The target is an acyl carrier protein from Myxococcota.

Target sequence: MTKEEIFEKIQSVLVDSFELDPSCVVPTAHLMDDLDLDSIDAIDLAVAIERETSLDISEEELRSLRIVQDAVDLIERRLAEA

Starting nanobody, numbered sequentially along its chain: QVQLQESGGGLVQAGGSLRLSCAASGNTSNLRTMGWYRQAPGKEREFVASIKRNGRTKYADSVKGRFTISRDNAKNTVYLQMNSLKPEDTAVYYCAVIRLIGDSWLDIEEYWGQGTQVTVSS

Structure prediction before any mutation:
Amino acid sequence: MTKEEIFEKIQSVLVDSFELDPSCVVPTAHLMDDLDLDSIDAIDLAVAIERETSLDISEEELRSLRIVQDAVDLIERRLAEA
Amino acid sequence: QVQLQESGGGLVQAGGSLRLSCAASGNTSNLRTMGWYRQAPGKEREFVASIKRNGRTKYADSVKGRFTISRDNAKNTVYLQMNSLKPEDTAVYYCAVIRLIGDSWLDIEEYWGQGTQVTVSS
């Protein structure tokens, strides 16, 4: 999958499952400061990613995420390792 | 440290309404998700509703359409308006708050109130 395809999947999850405004879900958006997400949302996102990609995202990996692009880059790296 | 003070519980007849309040005091910097949970006798504590700093809400299916959560960020207070109450809503209601303490969204402290009793008689 390309980075653009990965981003579109993450955006779809955030919009559809977290009810976020699509215009706010951009690569540079801060997960906490711009999207108002917290630890509860991190768990839900990890579950959604696992469902879409079969990747088992670790707590350490979730802890490292700050902006939307970080999640895209993580998924790209993990898919390349598979 | 954050202290949570719930109020507004009590006894009400089925079909009635109550409004719960929970005020946070102490170190109230960076309060994020605020919410309500409840525990009936002999049952596990269950999620009722939550509200984010920006006003986005989430509800348990059992309370959708009857309960409304809101918050006043200036007062660090969360409210639960409970309408069309049923005997099944009888429980101790707990306020819970997440405070962000670091740079990661997993760097949080979780605080709980002492609970307020809600009893709905038929």

Every structure and every shift in binding described here comes from computation, not from measurement.

## Round 1: Position 54

The first edit is Asn54 to Leu, in the binder's CDR2 loop. Asn54 rests against the target's Asp36 and hydrogen-bonds to it through its own backbone.

Predicted affinity rises, and this design replaces the starting one as the reference. Leu54 keeps both interactions, as a backbone bond needs no particular side chain. Leucine may cover this patch at a lower cost in shed water than a polar amide, though the contacts themselves show no gain.

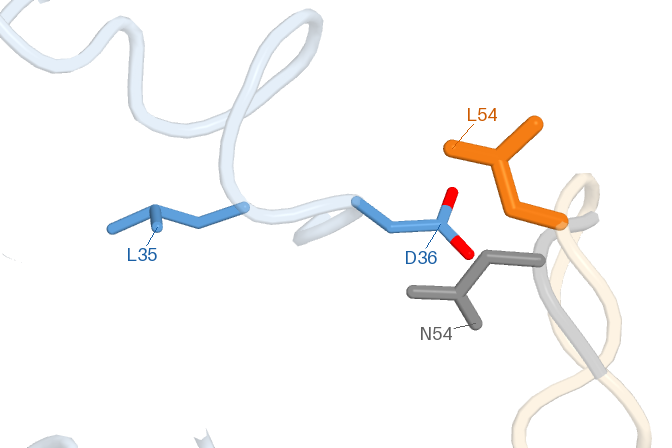
Binder Asn54 to Leu beside target Leu35 and Asp36, with the old side chain gray, the new one orange and target residues blue. In every panel, a dashed line is a polar contact in that particular model; only those that persist from model to model count as bonds in the text.

## Round 2: Positions 32 and 54

The binder takes Arg32 to Ala in CDR1, along with Leu54 to Ile. In this model Arg32 only grazes the target's Met32, Asp33, Asp36 and Asp38, while Leu54 lies against Asp36.

The pair is predicted to weaken binding sharply, so the reference stands. Ala32 just brushes Asp38, Ile54 keeps leucine's contacts, and the binder's Thr33 loses some of its hold. Removing a positive charge near so many aspartates could be costly, but isoleucine's branched shape may also matter.

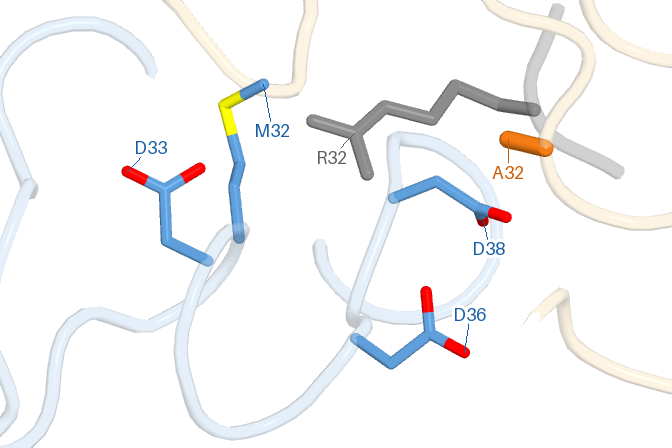
Binder Arg32 to Ala near target Met32, Asp33, Asp36 and Asp38.

## Round 3: Position 52

Next comes Lys52 to Phe in CDR2, replacing a binder residue that forms salt bridges with the target's Asp38 and Asp41.

The edit is predicted to strengthen binding and joins the reference. The ring lies across the target's Asp38, Ile40 and Asp41, and the backbone of binder Gly55 and Arg56 now bonds to Asp36. Exposed salt bridges are often worth little because water competes for both partners, so added packing may outweigh them here.

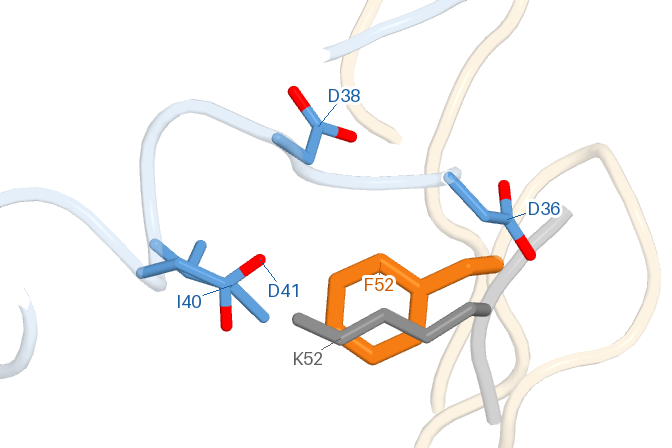
Binder Lys52 to Phe among target Asp36, Asp38, Ile40 and Asp41.

## Round 4: Positions 33 and 104

This round combines Thr33 to Trp in CDR1 with Ser104 to Glu in CDR3. The binder's Thr33 bonds to target Asp38 through both backbone and side chain. Its Ser104 touches target Arg63 and hydrogen-bonds to that residue's backbone.

Predicted affinity falls steeply, and neither edit is kept. Trp33 reaches the target's Ile40 and Glu104 gains a salt bridge to Arg63, but each gives up the bond its predecessor's hydroxyl made. Those short, well-placed bonds may be worth more than the new contacts.

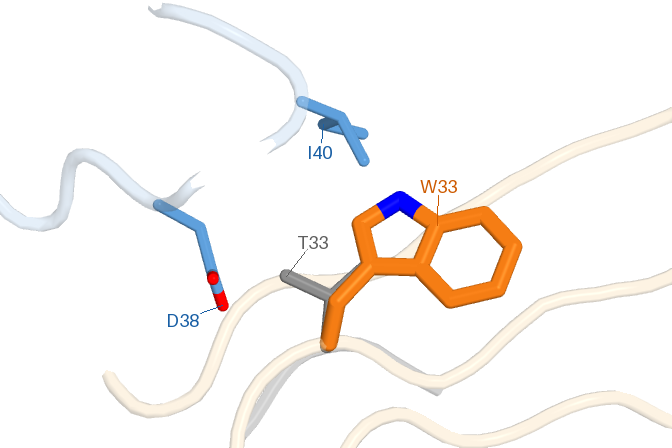
Binder Thr33 to Trp beside target Asp38 and Ile40.

## Round 5: Positions 54 and 104

The binder edits are Leu54 to Gln and Ser104 to Lys. Leucine sits against the target's Asp36, and serine bonds to the backbone of its Arg63.

A large fall in predicted affinity leaves the reference unchanged. Gln54 adds a bond to the backbone of target Asp33, while Lys104 leaves Arg63 for Ser64. The binder's Asp103 also loses its bond to target Arg66. Lysine may be repelled by these arginines, although the polar residue at 54 could contribute too.

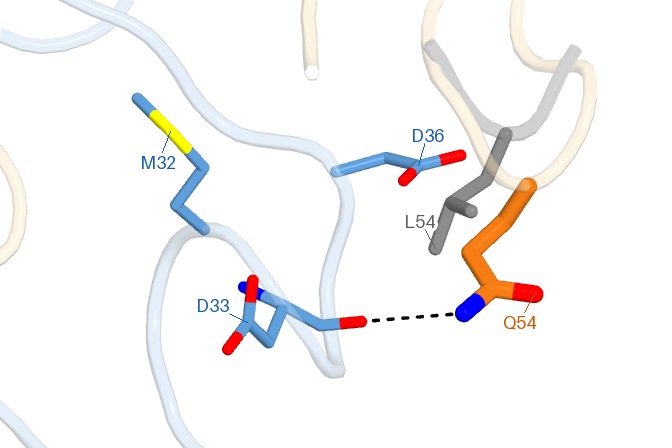
Binder Leu54 to Gln near target Met32, Asp33 and Asp36.

## Round 6: Position 100

In CDR3, Leu100 to Arg replaces a binder side chain that nestles against the target's Met32.

Binding is predicted to weaken, so leucine stays. Arg100 still touches Met32 but finds no salt bridge. Its long carbon chain can imitate a hydrophobic residue, yet it probably carries charge into a spot that offers nothing in return.

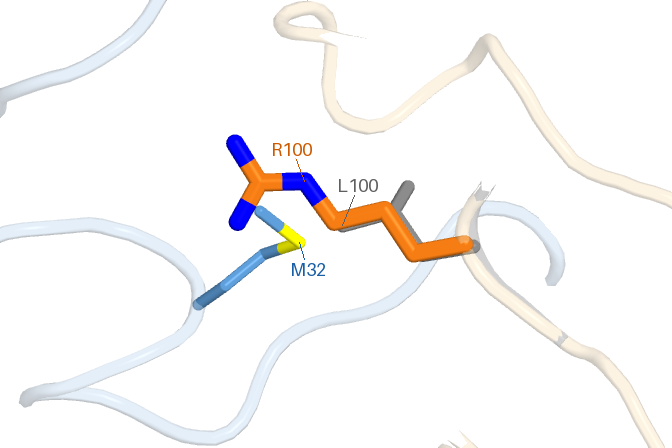
Binder Leu100 to Arg against target Met32.

## Round 7: Positions 50 and 53

Ser50 to Asp and Arg53 to Lys come together in CDR2. The binder's Ser50 only skims target Ile40, and Arg53 uses its backbone to bond to target Asp36.

Predicted affinity rises, and both edits enter the reference. The new residues make the same contacts as the old, while the binder's Lys58 loses a salt bridge to target Asp41. The contacts do not explain the gain, and neither edit can take the credit alone.

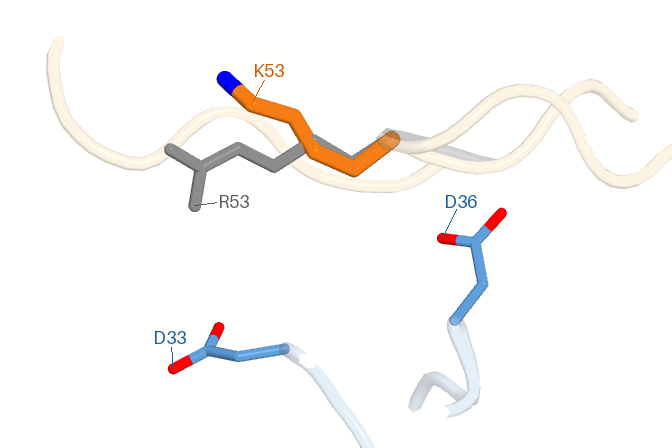
Binder Arg53 to Lys near target Asp33 and Asp36.

## Round 8: Positions 32 and 54

Arg32 to Pro is paired with Leu54 to Ile. Here the binder's Arg32 lies against target Met32, bonds to its backbone and forms a salt bridge with Asp33. Leu54 covers target Asp36.

Together they are predicted to weaken binding greatly, and both are dropped. Pro32 retains only the packing with Met32, and Ile54 additionally touches target Asp34. The binder shifts on the target, with its Thr33 losing both Asp38 and Ile40. Proline lacks arginine's charge and constrains the backbone, which may displace CDR1. However, both Arg32 replacements come with Ile54, so the cause remains ambiguous.

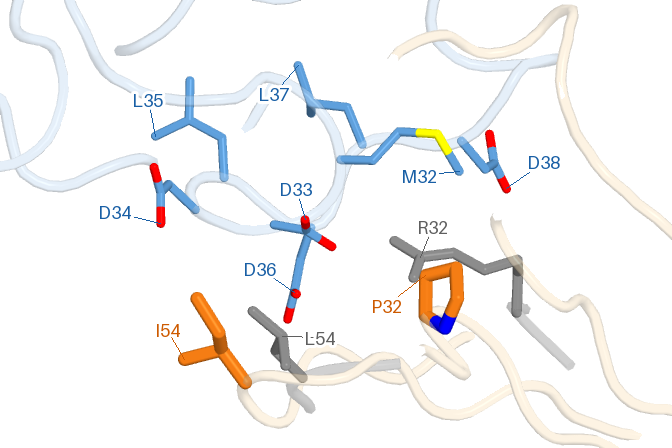
Binder Leu54 to Ile and Arg32 to Pro along the target stretch from Met32 to Asp38.

## Round 9: Position 100

Leu100 to Val shortens the binder side chain resting on the target's Met32.

Predicted affinity falls, and the reference keeps leucine. Val100 scarcely reaches the methionine. Taken with the arginine result, this suggests that the position needs both reach and a nonpolar tip.

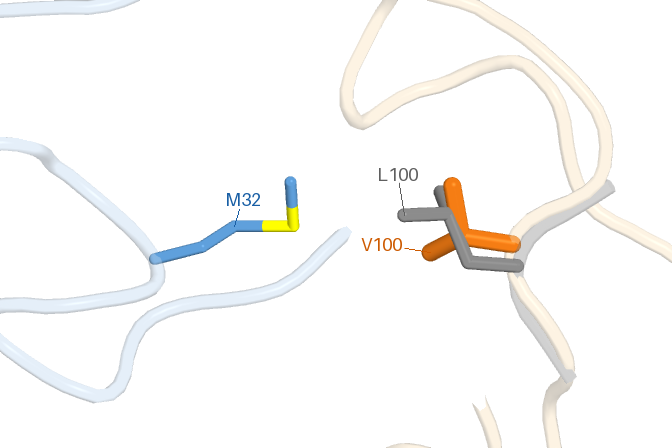
Binder Leu100 to Val beside target Met32.

## Round 10: Position 108

Ile108 to Val trims a CDR3 residue of the binder that leans on the target's Ser39.

Predicted affinity is essentially unchanged, and the reference stays as it is. Val108 still meets Ser39, so isoleucine's extra carbon appears to add little. Shortening a side chain seems harmless when the contact survives.

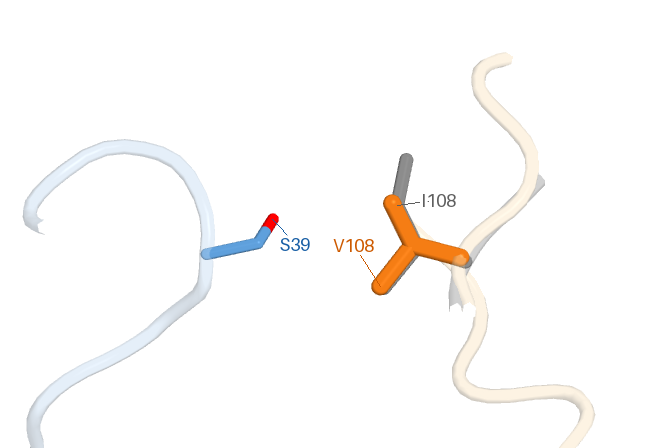
Binder Ile108 to Val next to target Ser39.

## Round 11: Positions 98 and 104

Ile98 to Leu and Ser104 to Tyr both alter CDR3. The binder's Ile98 fits against target Ile40, and Ser104 bonds to the backbone of target Arg63.

The result is a steep drop in predicted affinity, so neither is adopted. Leu98, the same size but differently branched, only brushes the target's Asp38, Ser39 and Ile40. Tyr104 spreads over Arg63 and Ser64 without serine's bond. Every replacement at 104 loses that bond, which suggests it matters, though each comes with another edit.

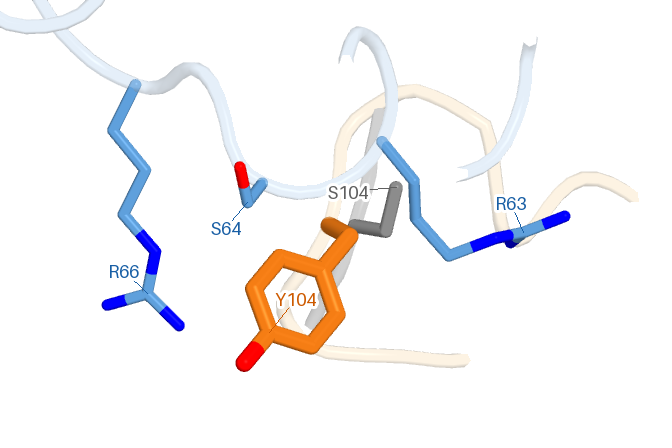
Binder Ser104 to Tyr near target Arg63, Ser64 and Arg66.

## Round 12: Positions 50 and 52

Asp50 to Ser and Phe52 to Lys restore starting residues in the binder. Asp50 is in marginal contact with target Ile40, while Phe52 covers Asp38, Ile40 and Asp41.

These edits are predicted to weaken binding, and the reference holds. Ser50 has no stable partner. Lys52 regains its salt bridges to Asp38 and Asp41, but both it and the binder's Thr33 lose touch with Ile40. Less cover for that hydrophobic residue may contribute, as may the change at 50.

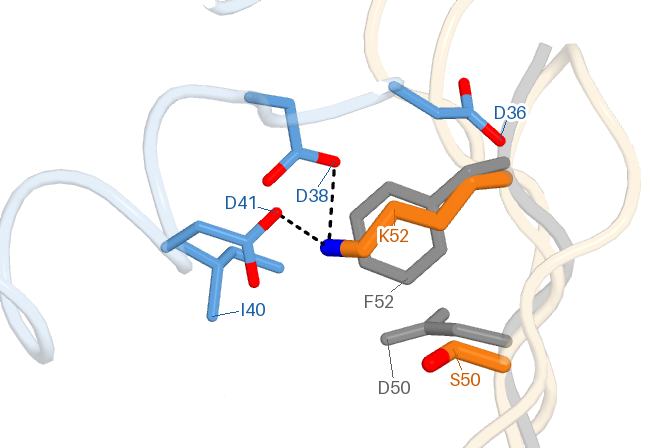
Binder Phe52 to Lys and Asp50 to Ser near target Asp36, Asp38, Ile40 and Asp41.

## Round 13: Position 56

The edit is Arg56 to Gly in CDR2. The binder's arginine lies against target Phe18 and Asp36, hydrogen-bonds with Asp36 and forms a salt bridge with Asp41.

Predicted affinity falls sharply, so Arg56 remains. Gly56 keeps only its backbone bond to Asp36, and a new salt bridge from binder Lys58 to Asp41 does not compensate. Arginine probably matters because it supplies packing, hydrogen bonding and charge at once; glycine may also loosen the loop.

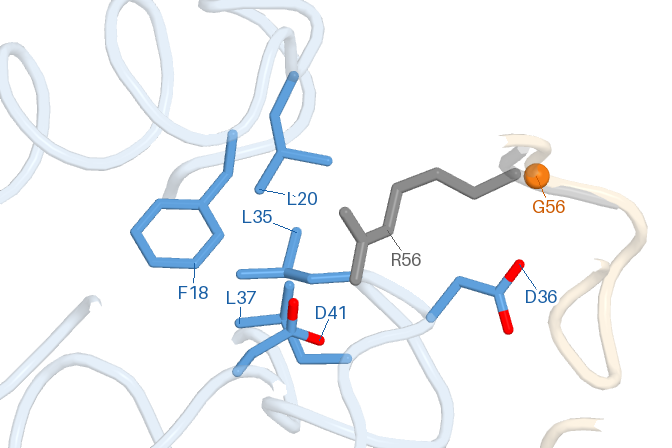
Binder Arg56 to Gly near target Phe18, Leu20, Leu35, Asp36, Leu37 and Asp41.

## Round 14: Positions 52 and 103

Phe52 to Lys is now combined with Asp103 to Glu in CDR3. The binder's Phe52 spans target Asp38, Ile40 and Asp41, and the backbone of Asp103 bonds to target Arg66.

The pair is predicted to strengthen binding and is carried into the reference. Lys52 touches the target's Asp36 and forms a salt bridge with Asp38, while Glu103 only grazes Met32 and Arg66. Binder Arg32 gains a salt bridge to Asp36.

Unlike round 12, this design keeps Asp50, which sits close to the like-charged Asp38 of the target. Lysine might ease that repulsion, making the preferred residue at 52 depend on its neighbors. Ile40 loses cover here too, so that loss alone cannot explain round 12, and Glu103's share is unresolved.

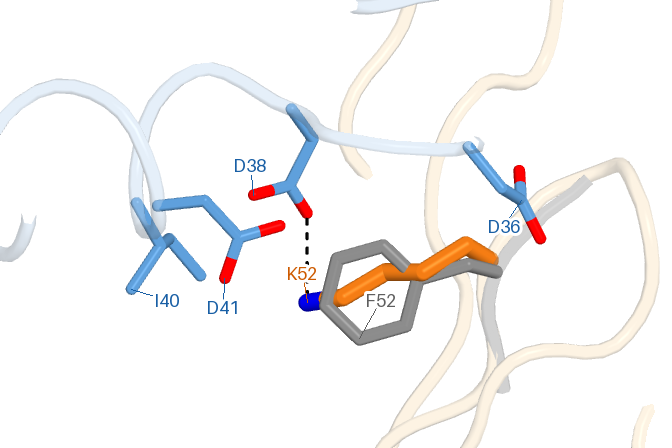
Binder Phe52 to Lys among target Asp36, Asp38, Ile40 and Asp41.

## Round 15: Position 54

Leu54 to Asn returns the starting residue to the binder position that covers target Asp36.

Binding is predicted to weaken substantially, and leucine is retained. Asn54 adds a side-chain hydrogen bond to Asp36, but the binder's Lys52 stops packing there and its Arg32 no longer rests on target Met32. As in round 1, leucine is favored, perhaps because it seats the neighboring residues better. An extra hydrogen bond need not be a net gain.

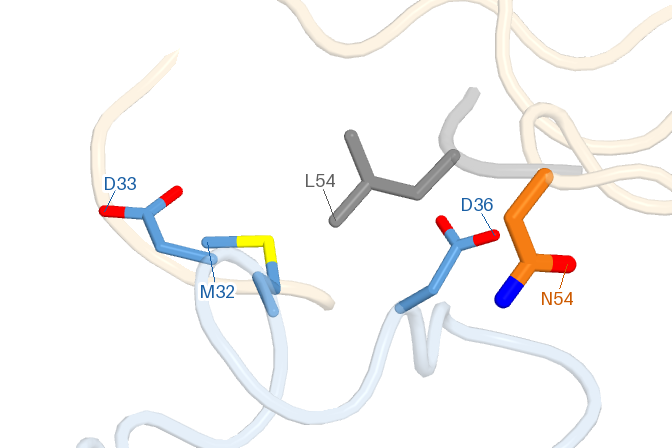
Binder Leu54 to Asn near target Met32, Asp33 and Asp36.

## Round 16: Position 52

Lys52 to Ser replaces a binder side chain that touches target Asp36 and Asp38 and forms a salt bridge with the latter.

Predicted affinity falls, leaving Lys52 in the reference. Ser52 hydrogen-bonds to Asp36 but no longer reaches Asp38. Since phenylalanine and lysine both reach that residue, length may matter here as well as charge.

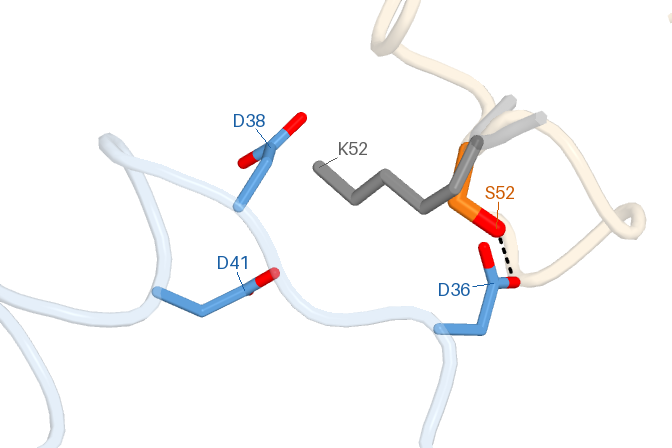
Binder Lys52 to Ser near target Asp36, Asp38 and Asp41.

## Round 17: Positions 52 and 54

The binder receives Lys52 to Thr and Leu54 to Thr. Both old residues lie against target Asp36, and the lysine also pairs with Asp38.

Predicted affinity falls a long way, and the edits are discarded. Each threonine touches and hydrogen-bonds to Asp36, but the salt bridge to Asp38 disappears, as does the backbone bond from position 54. This fits the single edits above, in which short polar residues fare worse at either site.

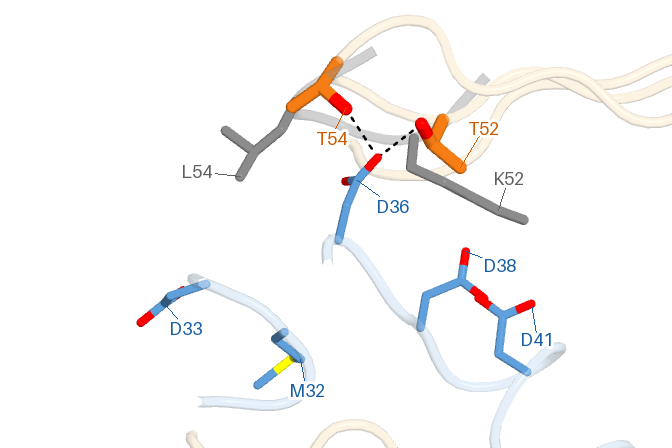
Binder Lys52 to Thr and Leu54 to Thr near target Met32, Asp33, Asp36, Asp38 and Asp41.

## Round 18: Positions 103 and 107

Glu103 to Tyr accompanies Asp107 to Met in CDR3. The binder's Glu103 lightly touches target Met32 and Arg66, and Asp107 forms a salt bridge with target Arg63.

The combination is predicted to weaken binding severely and is not kept. Tyr103 remains peripheral, Met107 finds no lasting contact, and the binder's Lys58 loses its salt bridge to target Asp44. Removing negative charge beside the target's arginines is a likely cause, though the edits cannot be separated.

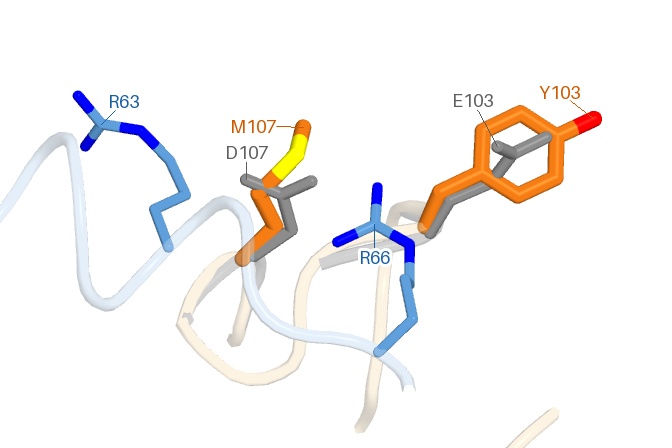
Binder Glu103 to Tyr and Asp107 to Met near target Arg63 and Arg66.

## The resulting design

The best design overall is the reference from round 14: QVQLQESGGGLVQAGGSLRLSCAASGNTSNLRTMGWYRQAPGKEREFVADIKKLGRTKYADSVKGRFTISRDNAKNTVYLQMNSLKPEDTAVYYCAVIRLIGESWLDIEEYWGQGTQVTVSS

It carries Ser50 to Asp, Arg53 to Lys, Asn54 to Leu and Asp103 to Glu, with position 52 back at lysine. Its predicted affinity is far above that of the start, and its interface is modelled with confidence.

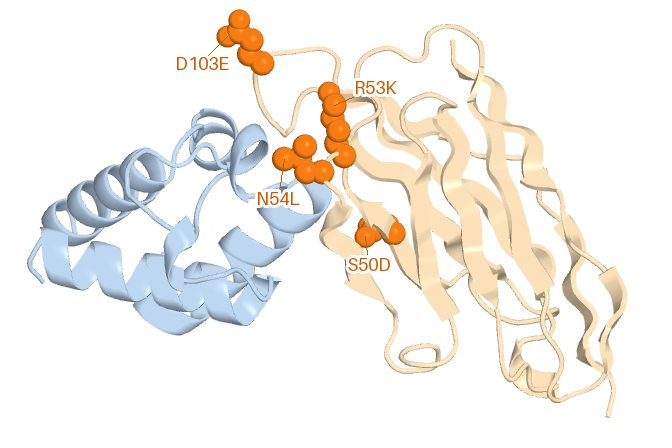
The whole final complex, target pale blue and binder pale orange, with side chains that differ from the start as orange spheres.

## What this target wants

Along the target's acidic stretch from Asp33 to Asp44, the predictions favor long, positive side chains on the binder. Arg56, reaching Asp41, has the clearest support. Lys52 pairs with Asp38, although phenylalanine can also serve, and Arg32 and Lys58 add salt bridges. The CDR2 backbone grips Asp36, with leucine preferred at 54.

The target's hydrophobic residues call for nonpolar partners of suitable shape: binder Leu100 on Met32 and Ile98 on Ile40. Binder Trp105 sits among target Leu31, Met32, Leu37, Ala42, Leu45 and Leu65, with binder Leu106 against Leu62 and Arg63. Both look central, though neither is edited. Binder position 108 accepts isoleucine or valine.

Paired edits suggest keeping the binder's small hydroxyl residues, Thr33 for Asp38 and Ser104 for the Arg63 backbone, along with acidic Asp107 for the Arg63 side chain. The predictions disfavor removing Arg56, shortening or charging Leu100, and placing short polar residues at 52 or 54, even when these add a hydrogen bond.